# Fitting a minibinder to RuvA

How does a small helical protein grip a surface where nonpolar side chains lie among lysines, arginines and exposed backbone? It has to cover the greasy parts while leaving the polar groups either a partner or access to water. Here an 87-residue minibinder faces that problem on Brevibacterium RuvA, a subunit of the Holliday junction branch migration complex.

Target sequence: MIRYLEGTVHTVSANSLTVVTSGVGREVFVTPAVAGRVRTGSEVALHTELIVREDALTLYGFDTPSELKLFSTLLGANGVGPKLALAILSVLSPDQVYGAISDNTPKVLTAVPGVGPKVAAKLIVDLQGKVPATSAVPSSGAGPASAEVVQALVGLGWKEATAIKAVEAVAPEMGQASVADMLKAALRELGGSR

Starting binder: SDDERFLRMVRRQYLRFLRRIRRQLRRLGAEGAVAEVAAMAGGDDDDAADDADDDDSDLEGDSPQILVNLGLIALRAYRQVLRIFAQ

Folding the sequences together gives this model.
């Protein structure tokens, strides 16, 4: 119904924008990356999808058609609602999601808060054959071991800032350490302080 | 040993996180989901907590499905830690 929205940003929140077009302000839910790059007065153009629920009309917006297409594809999976689909796109690029499905690597998907092994496996099954084949999941962090340790600590319920701080305290001394060694060092940092 | 101390710390954090999730699920009236997350804890973790330092504001607004998935992520991370320390 509403597939594209262009206008002036009136309000920016952590996960939404109000976009004004011809005097009409519409709230659009977005990723933190989109919210972080715009400010009040910015011109914005978003690829959108209107989600219709029994008592609500909610607009979701993305920078690229590729992101919008993935959002719509994710909604086709049983048990995946718009909030979870947005959470996936807030953490992973379309290429990363497609790669995880194509390679049958559910571990990549479990990096997303709210996506567990059961949801990840179901996503791969439900969406298999609906995505282009792709292979690589880019590594994007200070190092693979550091990122994996932070992710594990956050998964266990430590606050992200606490997990990052513990890893940063030990990572300079352990630049090529295994995940196991870095995890033990980070846990020592967390436990030794307490 | 140090490994035993760290494993106890990790287990305590894991069980505390599951209790926070169950608390929010009960606020939402999702009794079936409460039972699912309780099963992840292995059945006898009622007594472990001083949960005084936070409410559950980082869990507010999440659907019962998302909350259950957060519990599954925690279980996977805990099992990974156990595997690492078993080496």
């Amino acid at each position: 119904m509403i597939r594209y929205l262009e206008g002036t940003v009136h309000t920016v929140s952590a996960n939404s924008l109000t976009v004004v077009t011809s005097g009409v302000g519409r709230e659009v839910f977005v990723t933190p990356a989109v919210a972080g790059r715009v400010r009040t007065g910015s011109e914005v153009a978003l690829h959108t999808e209107l989600i219709v629920r029994e008592d609500a009309l909610t607009l979701y917006g993305f920078d690229t058609p590729s992101e919008l297409k993935l959002f719509s594809t994710l909604l086709g999976a049983n048990g995946v609602g718009p909030k979870l689909a947005l959470a996936i796109l807030s953490v992973l690029s379309p290429d990363q999601v497609y790669g995880a499905i194509s390679d049958n690597t559910p571990k990549v998907l479990t990096a997303v808060p709210g996506v567990g092994p059961k949801v990840a496996a179901k996503l791969i099954v439900d969406l298999q054959g609906k995505v282009p084949a792709t292979s690589a999941v880019p590594s994007s962090g200070a190092g693979p071991a550091s990122a994996e340790v932070v992710q594990a600590l956050v998964g266990l319920g430590w606050k992200e800032a606490t997990a990052i701080k513990a890893v940063e305290a030990v990572a300079p001394e352990m630049g090529q350490a295994s995940v196991a060694d870095m995890l033990k060092a980070a846990l020592r940092e967390l436990g030794g302080s307490r | 040993s140090d490994d035993e101390r760290f494993l106890r710390m990790v287990r305590r954090q894991y069980l505390r996180f599951l209790r926070r999730i169950r608390r929010q699920l009960r606020r939402l009236g999702a009794e079936g989901a409460v039972a699912e997350v309780a099963a992840m804890a292995g059945g006898d973790d009622d007594d472990a907590a001083d949960d005084a330092d936070d409410d559950d504001s980082d869990l507010e607004g999440d659907s019962p499905q998302i909350l259950v998935n957060l519990g599954l992520i925690a279980l996977r991370a805990y099992r990974q830690v156990l595997r690492i320390f078993a080496q």

The structures and binding effects described here, however plausible, are computed and have not been measured. Each variant is built on and compared with the template, the best design so far. The first template is the starting binder, whose helices 1 and 3 meet the target around its Leu156 and Leu187.

## 1. Q13N

Gln13, on binder helix 1, rests against target Leu156 and Trp158 and hydrogen-bonds to the Gly157 backbone. How does Q13N change affinity for the target?

It probably lowers it, and the variant cannot be placed reliably on RuvA. Asparagine keeps the amide but is one methylene shorter, so it may not reach that backbone.

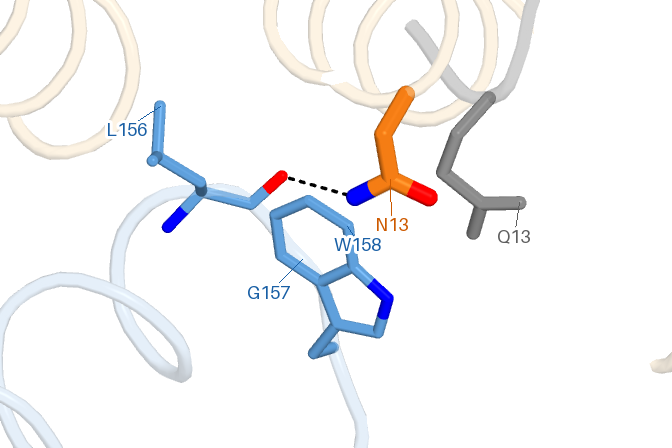
Q13N, with the old side chain gray, the new one orange, and target Leu156, Gly157 and Trp158 blue. Throughout, dashed lines are the polar contacts of just the one model drawn; only those that persist from model to model count as bonds in the text.

## 2. N69S

Asn69, on binder helix 3, grazes target Val115 and Gly116. What happens to predicted affinity with N69S?

It holds steady, and the template stays. The binder shifts and its serine finds no lasting partner, suggesting that the original contact contributes little.

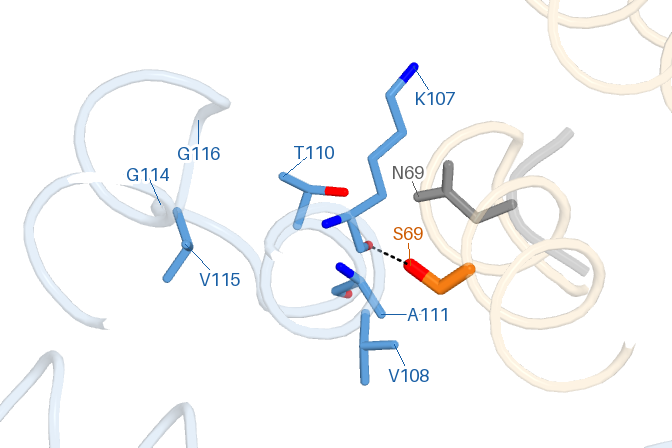
N69S near target Ala111, Val115 and Gly116.

## 3. Y14V, L70F and I73L

Binder Tyr14 lies against target Leu156. On helix 3, Leu70 has no stable contact and Ile73 brushes target Thr110 and Gly155. Should someone ordering the Y14V, L70F and I73L variant expect better or worse binding?

Worse; predicted binding drops, and no dependable arrangement of the complex emerges. Losing the tyrosine ring may uncover the target leucine, but the three effects cannot be separated.

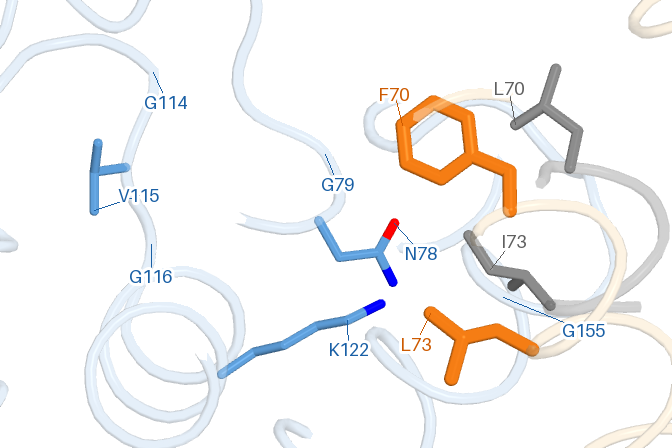
I73L and L70F, with target residues including Gly79, Val115 and Gly155.

## 4. A77T

Ala77, on binder helix 3, sits against target Ala152 and Leu156. Suppose A77T is present: is this a poorer binder?

No, it is predicted to be a better one, and it becomes the template. Threonine touches the same pair in a shifted pose, while binder Phe85 loses target Leu187. The larger, branched side chain may fill the space more snugly.

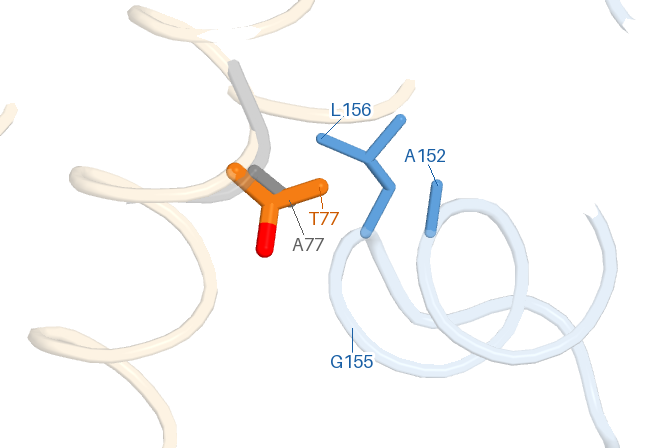
A77T beside target Ala152, Gly155 and Leu156, with the old binder overlaid on the new pose.

## 5. R12V, N69S and L70F

Binder Arg12, Asn69 and Leu70 have no persistent target partners in this template. How do R12V, N69S and L70F together change affinity?

They probably leave it unchanged, and none is kept. The binder moves, its Phe70 meets target Lys118, and its Phe85 trades target Leu183 for Leu187. These contacts seem to bring no net benefit.

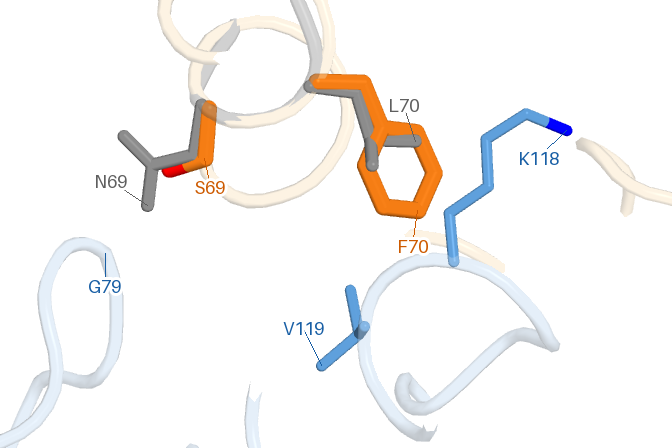
L70F and N69S near target Gly79, Lys118 and Val119, with the old binder overlaid on the new pose.

## 6. F6I

Phe6, on binder helix 1, leans on target Lys184, Leu187 and Arg188. How does predicted affinity respond to F6I?

It rises sharply, and F6I joins the template. Isoleucine retains target Leu187 and Arg188 as the binder resettles. Binder Asp3 gains a salt bridge to target Arg188, Met9 reaches target Leu190, and Val81 moves from target Leu183 to Leu187, although binder Val10 and Gln13 stop packing against target Leu156. A smaller, branched hydrocarbon may let the whole helix seat better than the ring does.

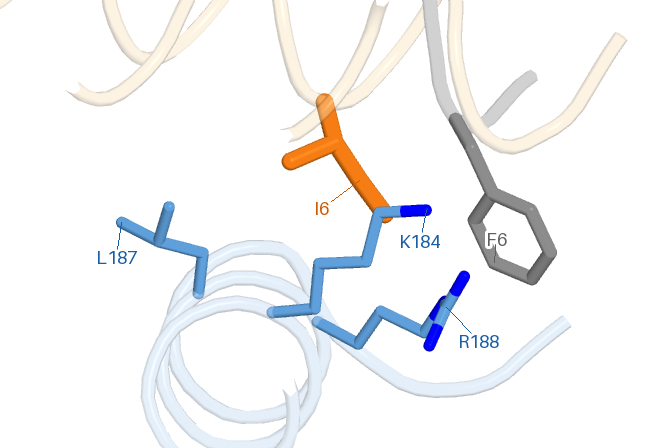
F6I with target Lys184, Leu187 and Arg188.

## 7. I73F

Binder Ile73 now skims target Pro106 and Gly155. Would the I73F variant bind better or worse than the template?

Neither; predicted binding is about the same, so isoleucine stays. In a shifted pose the ring lies on target Gln151 and Gly155, but binder Gln13 loses a hydrogen bond to the target's Leu156 backbone. Gain and loss may cancel.

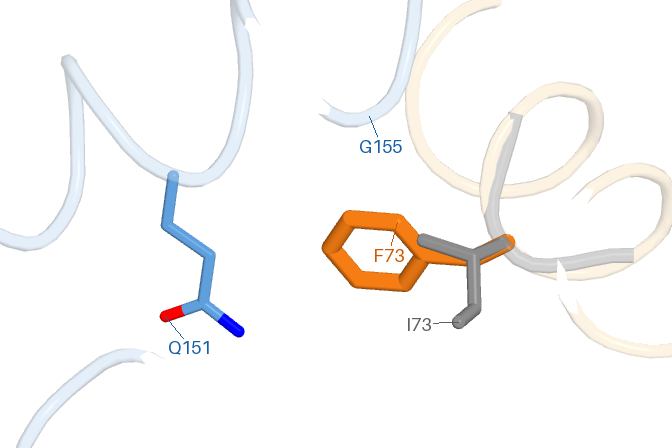
I73F beside target Gln151 and Gly155, with the old binder overlaid on the new pose.

## 8. R5S, I73S and I84W

Binder Arg5 hydrogen-bonds to the backbone of target Gly191 and Gly192, Ile73 grazes target Pro106 and Gly155, and Ile84 nestles against target Ala180, Leu183 and Lys184. With R5S, I73S and I84W, is this a poorer binder?

Yes, it is predicted to be poorer. Binder Ser5 loses its hold, Ser73 bonds to the target's Gly79 backbone, and Trp84 covers target Val179, Ala180 and Leu183. The binder moves, gaining contacts through Ile66 and Leu70 but losing others, including its Asp3 salt bridge. Tryptophan's bulk or the missing arginine could be responsible; neither is tested alone.

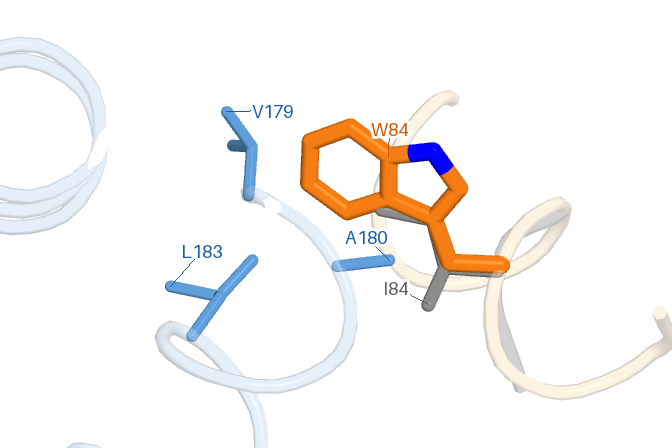
I84W against target Val179, Ala180 and Leu183, with the old binder overlaid on the new pose.

## 9. I73Y

The template's Ile73 still only brushes target Pro106 and Gly155. What does I73Y do to affinity?

It probably leaves it unchanged, and is set aside. Tyrosine rests on target Gly155, the pose shifts, and binder Gln13 loses the same hydrogen bond as with phenylalanine. A ring alone seems insufficient in this template.

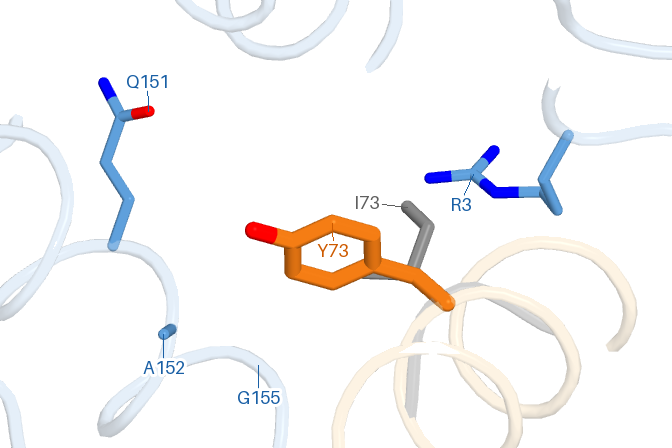
I73Y near target Gln151, Ala152 and Gly155, with the old binder overlaid on the new pose.

## 10. R76A

Arg76, on binder helix 3, makes glancing contact with target Asp103 and Asn104. What change in predicted affinity follows R76A?

It falls. Yet binder Ala76 and Ile73 both meet target Lys107, Asn69 gains target Pro106, and Leu70 gains target Lys118. The contacts do not explain the decline, though lost attraction to the target aspartate might contribute.

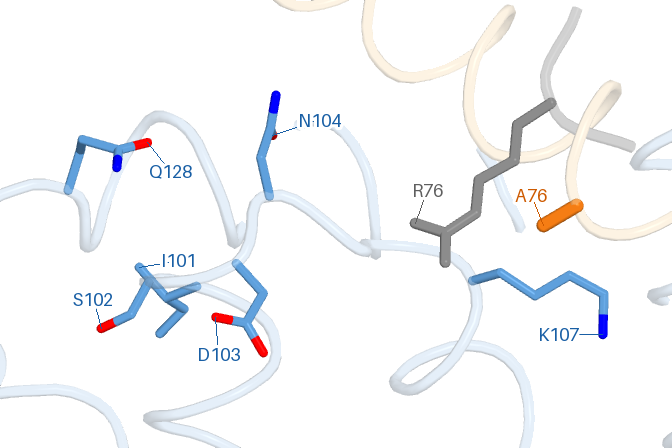
R76A with target Asp103, Asn104 and Lys107.

## 11. I84V

Ile84, late in binder helix 3, contacts target Ala180, Leu183 and Lys184. If I order the I84V variant, should I expect better or worse binding?

Neither; modelled binding is about the same, and the template stands. The pose adjusts, with valine keeping target Ala180 and Lys184. Reaching target Leu183 from here appears dispensable.

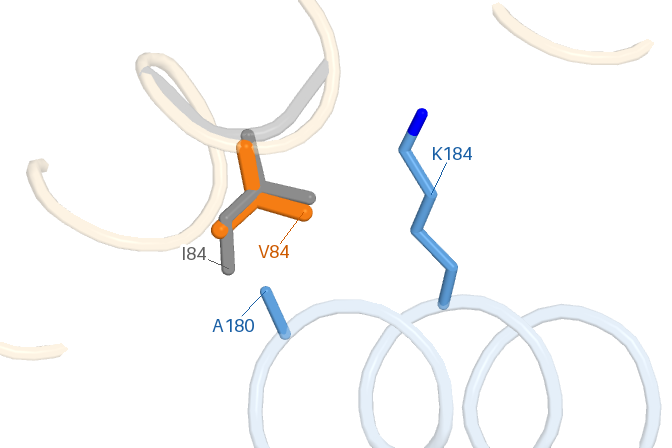
I84V beside target Ala180 and Lys184, with the old binder overlaid on the new pose.

## 12. D2E, D62L and I73F

Binder Asp2 forms a salt bridge with target Arg188, the binder loop's Asp62 forms another with target Lys118, and Ile73 skims target Pro106 and Gly155. Suppose D2E, D62L and I73F are present: does binding suffer?

No, it is predicted to improve, and all three enter the template. Binder Glu2 only grazes target Arg188, and Asp3 loses its salt bridge. In the new pose, however, Leu62 meets target Ala111, and Phe73 lies among target Ala87, Ser90, Pro113, Gln151 and Gly155. Binder Ile66 reaches target Leu92, while binder Ser57 and Ser63 hydrogen-bond to target Lys107 and Gln96, respectively.

Since I73F alone makes little difference, the substitutions may cooperate. Perhaps replacing the loop's charge with leucine allows a pose that encloses the ring, but no single change can take the credit.

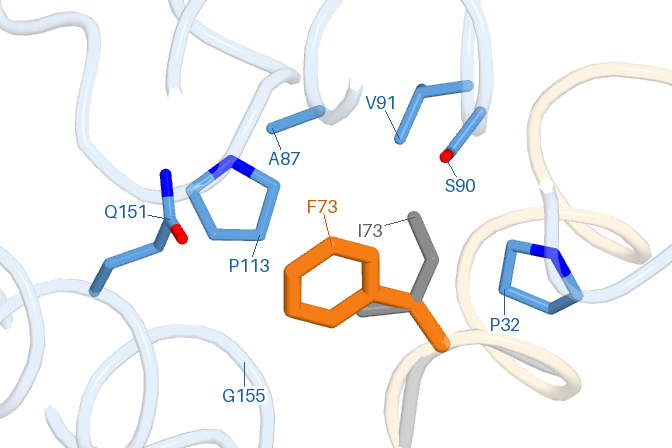
I73F among target Ala87, Ser90, Pro113, Gln151 and Gly155, with the old binder overlaid on the new pose.

## 13. I66N

Ile66, early in binder helix 3, now presses against target Leu92 and Gln96. How does I66N change affinity?

It probably lowers it greatly. Asparagine hydrogen-bonds to target Gln96 and the Val91 backbone, and binder Leu70 gains target Pro113. The new bonds likely cannot repay the cost of taking an amide out of water and losing isoleucine's fit against the target leucine.

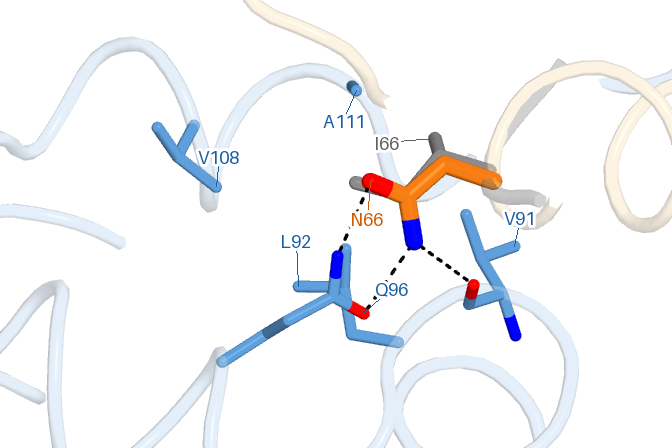
I66N with target Val91, Leu92 and Gln96.

## 14. I66M

The template keeps Ile66 against target Leu92 and Gln96. What happens to predicted affinity with I66M?

It falls steeply, although methionine touches both residues, so the partners alone do not explain it. Shape may matter as well as nonpolar character: isoleucine is compact and branched, whereas methionine is longer and gives up more freedom when held still.

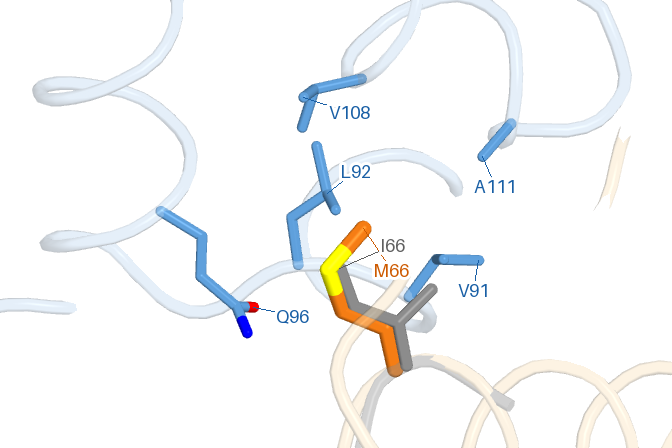
I66M with target Leu92, Gln96 and Val108.

## 15. Q65D

Gln65, on binder helix 3, hydrogen-bonds to target Gln96 and the Val91 backbone. Is the Q65D variant expected to bind better or worse than the template?

Neither; the prediction is about the same, and glutamine stays. Aspartate keeps the bond to target Gln96 but has no side-chain donor for the backbone. Binder Asp3 regains its salt bridge to target Arg188, which may compensate.

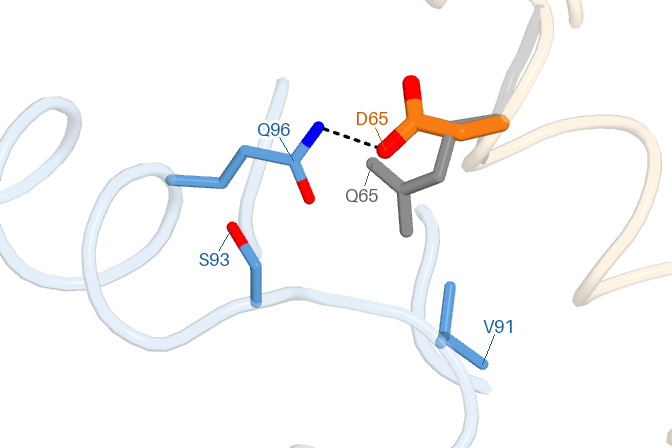
Q65D near target Val91, Ser93 and Gln96.

## 16. R83G

Arg83, on binder helix 3, only just reaches target Ala14. Would R83G make this a poorer binder?

No, it is predicted to be about as good, and the template is unchanged. Glycine makes no lasting contact. It usually destabilizes helices, but that may matter less so near the chain's end.

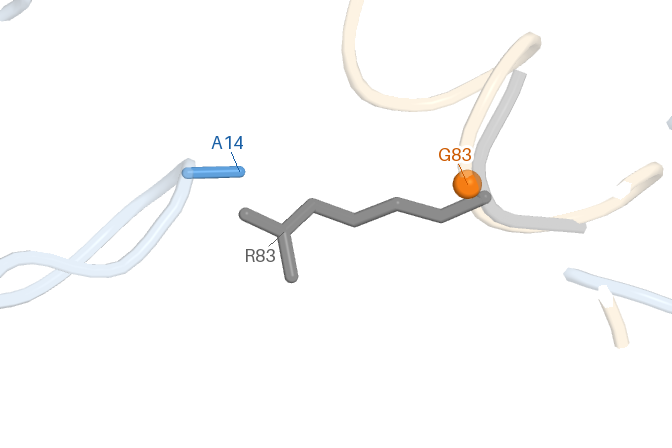
R83G near target Ala14.

## 17. F85Y

Phe85, on binder helix 3, lies across target Lys184 and Leu187. How does F85Y affect affinity?

It probably leaves it unchanged, and phenylalanine is retained. Tyrosine keeps target Lys184 but loses Leu187. Either ring may serve by covering the lysine's hydrocarbon stem.

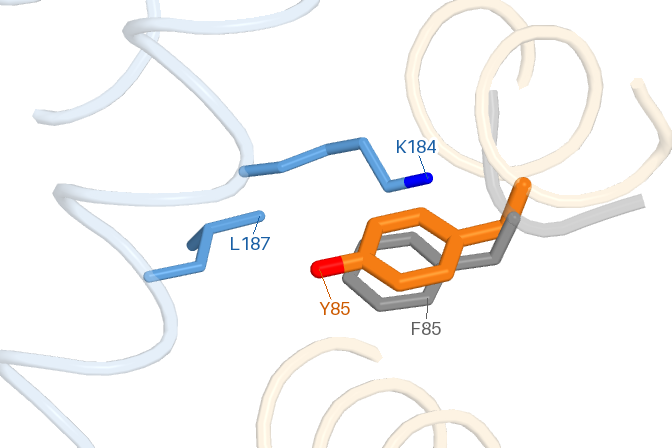
F85Y with target Lys184 and Leu187.

## 18. M9H, I66H and R76S

Binder Met9 contacts target Trp158, Leu187, Leu190 and Gly191, and Ile66 contacts target Leu92 and Gln96. Binder Arg76 now hydrogen-bonds to the backbone of target Ala14, Val30 and Thr31 while lying along Ala14, Asn15 and Pro32. How does predicted affinity respond to M9H, I66H and R76S?

It falls sharply. Binder His9 keeps only target Gly191, and Ser76 only target Ala14 and Pro32. His66 retains its neighbours and adds a hydrogen bond to target Gln96. Binder Ser57 and Ser63 lose their hydrogen bonds, and Arg20 approaches the like charge of target Lys159. Each substitution could contribute, but the other variants at position 66 suggest that losing isoleucine might suffice.

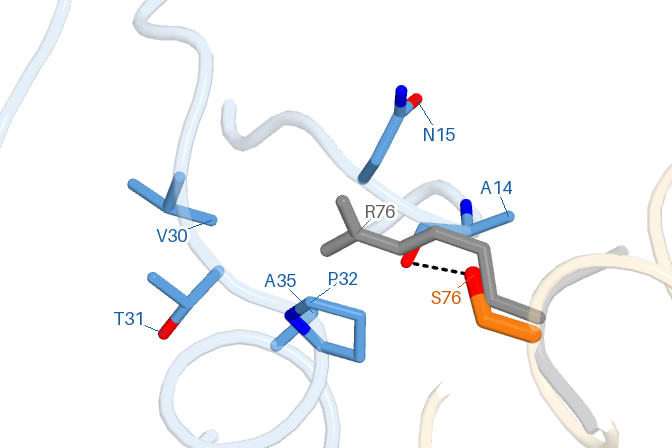
R76S with target Ala14, Asn15, Val30, Thr31 and Pro32.

## What does RuvA want from a binder?

The best design overall is variant 12, which carries D2E, F6I, D62L, I73F and A77T. It is predicted to bind far better than the start, with a confidently modelled interface.

Final binder: SEDERILRMVRRQYLRFLRRIRRQLRRLGAEGAVAEVAAMAGGDDDDAADDADDDDSDLEGLSPQILVNLGLFALRTYRQVLRIFAQ

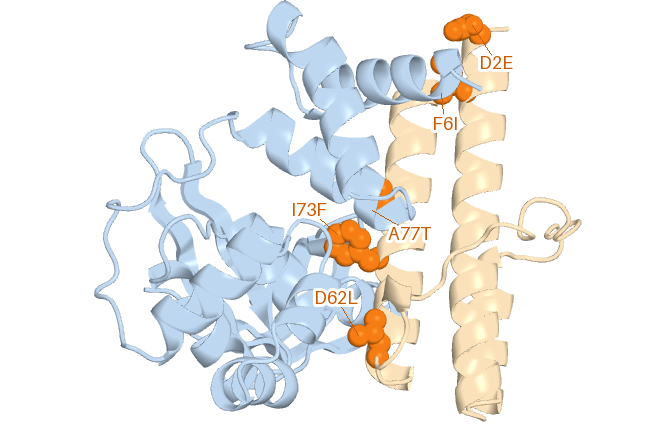
The final complex, with the target pale blue, the binder pale orange, and side chains that differ from the start as orange spheres.

On binder helix 1, the predictions strongly favor isoleucine over phenylalanine at position 6, against target Leu187 and Arg188. They also favor glutamine at 13, long enough to reach the target's Gly157 backbone. Binder Met9, Val10, Tyr14 and Phe17 supply the surrounding nonpolar cover, though none is tested alone.

On helix 3, they favor threonine over alanine at 77 and, emphatically, isoleucine at 66 against target Leu92. Binder Phe73 and the loop's Leu62 are favored as a set with Glu2. Arginine is preferred at 76, where the final model has it bonding to target backbone. Positions 65, 83, 84 and 85 are more forgiving, accepting aspartate, glycine, valine and tyrosine, respectively.

The predictions argue against shortening binder Gln13 or Arg76, and against polar or flexible replacements for Ile66. Valine at 14, histidine at 9 and tryptophan at 84 are suspect, but appear only in combinations. Overall, they favor well-fitted nonpolar side chains, flanked by polar ones long enough to reach the target's backbone, over simply adding contacts.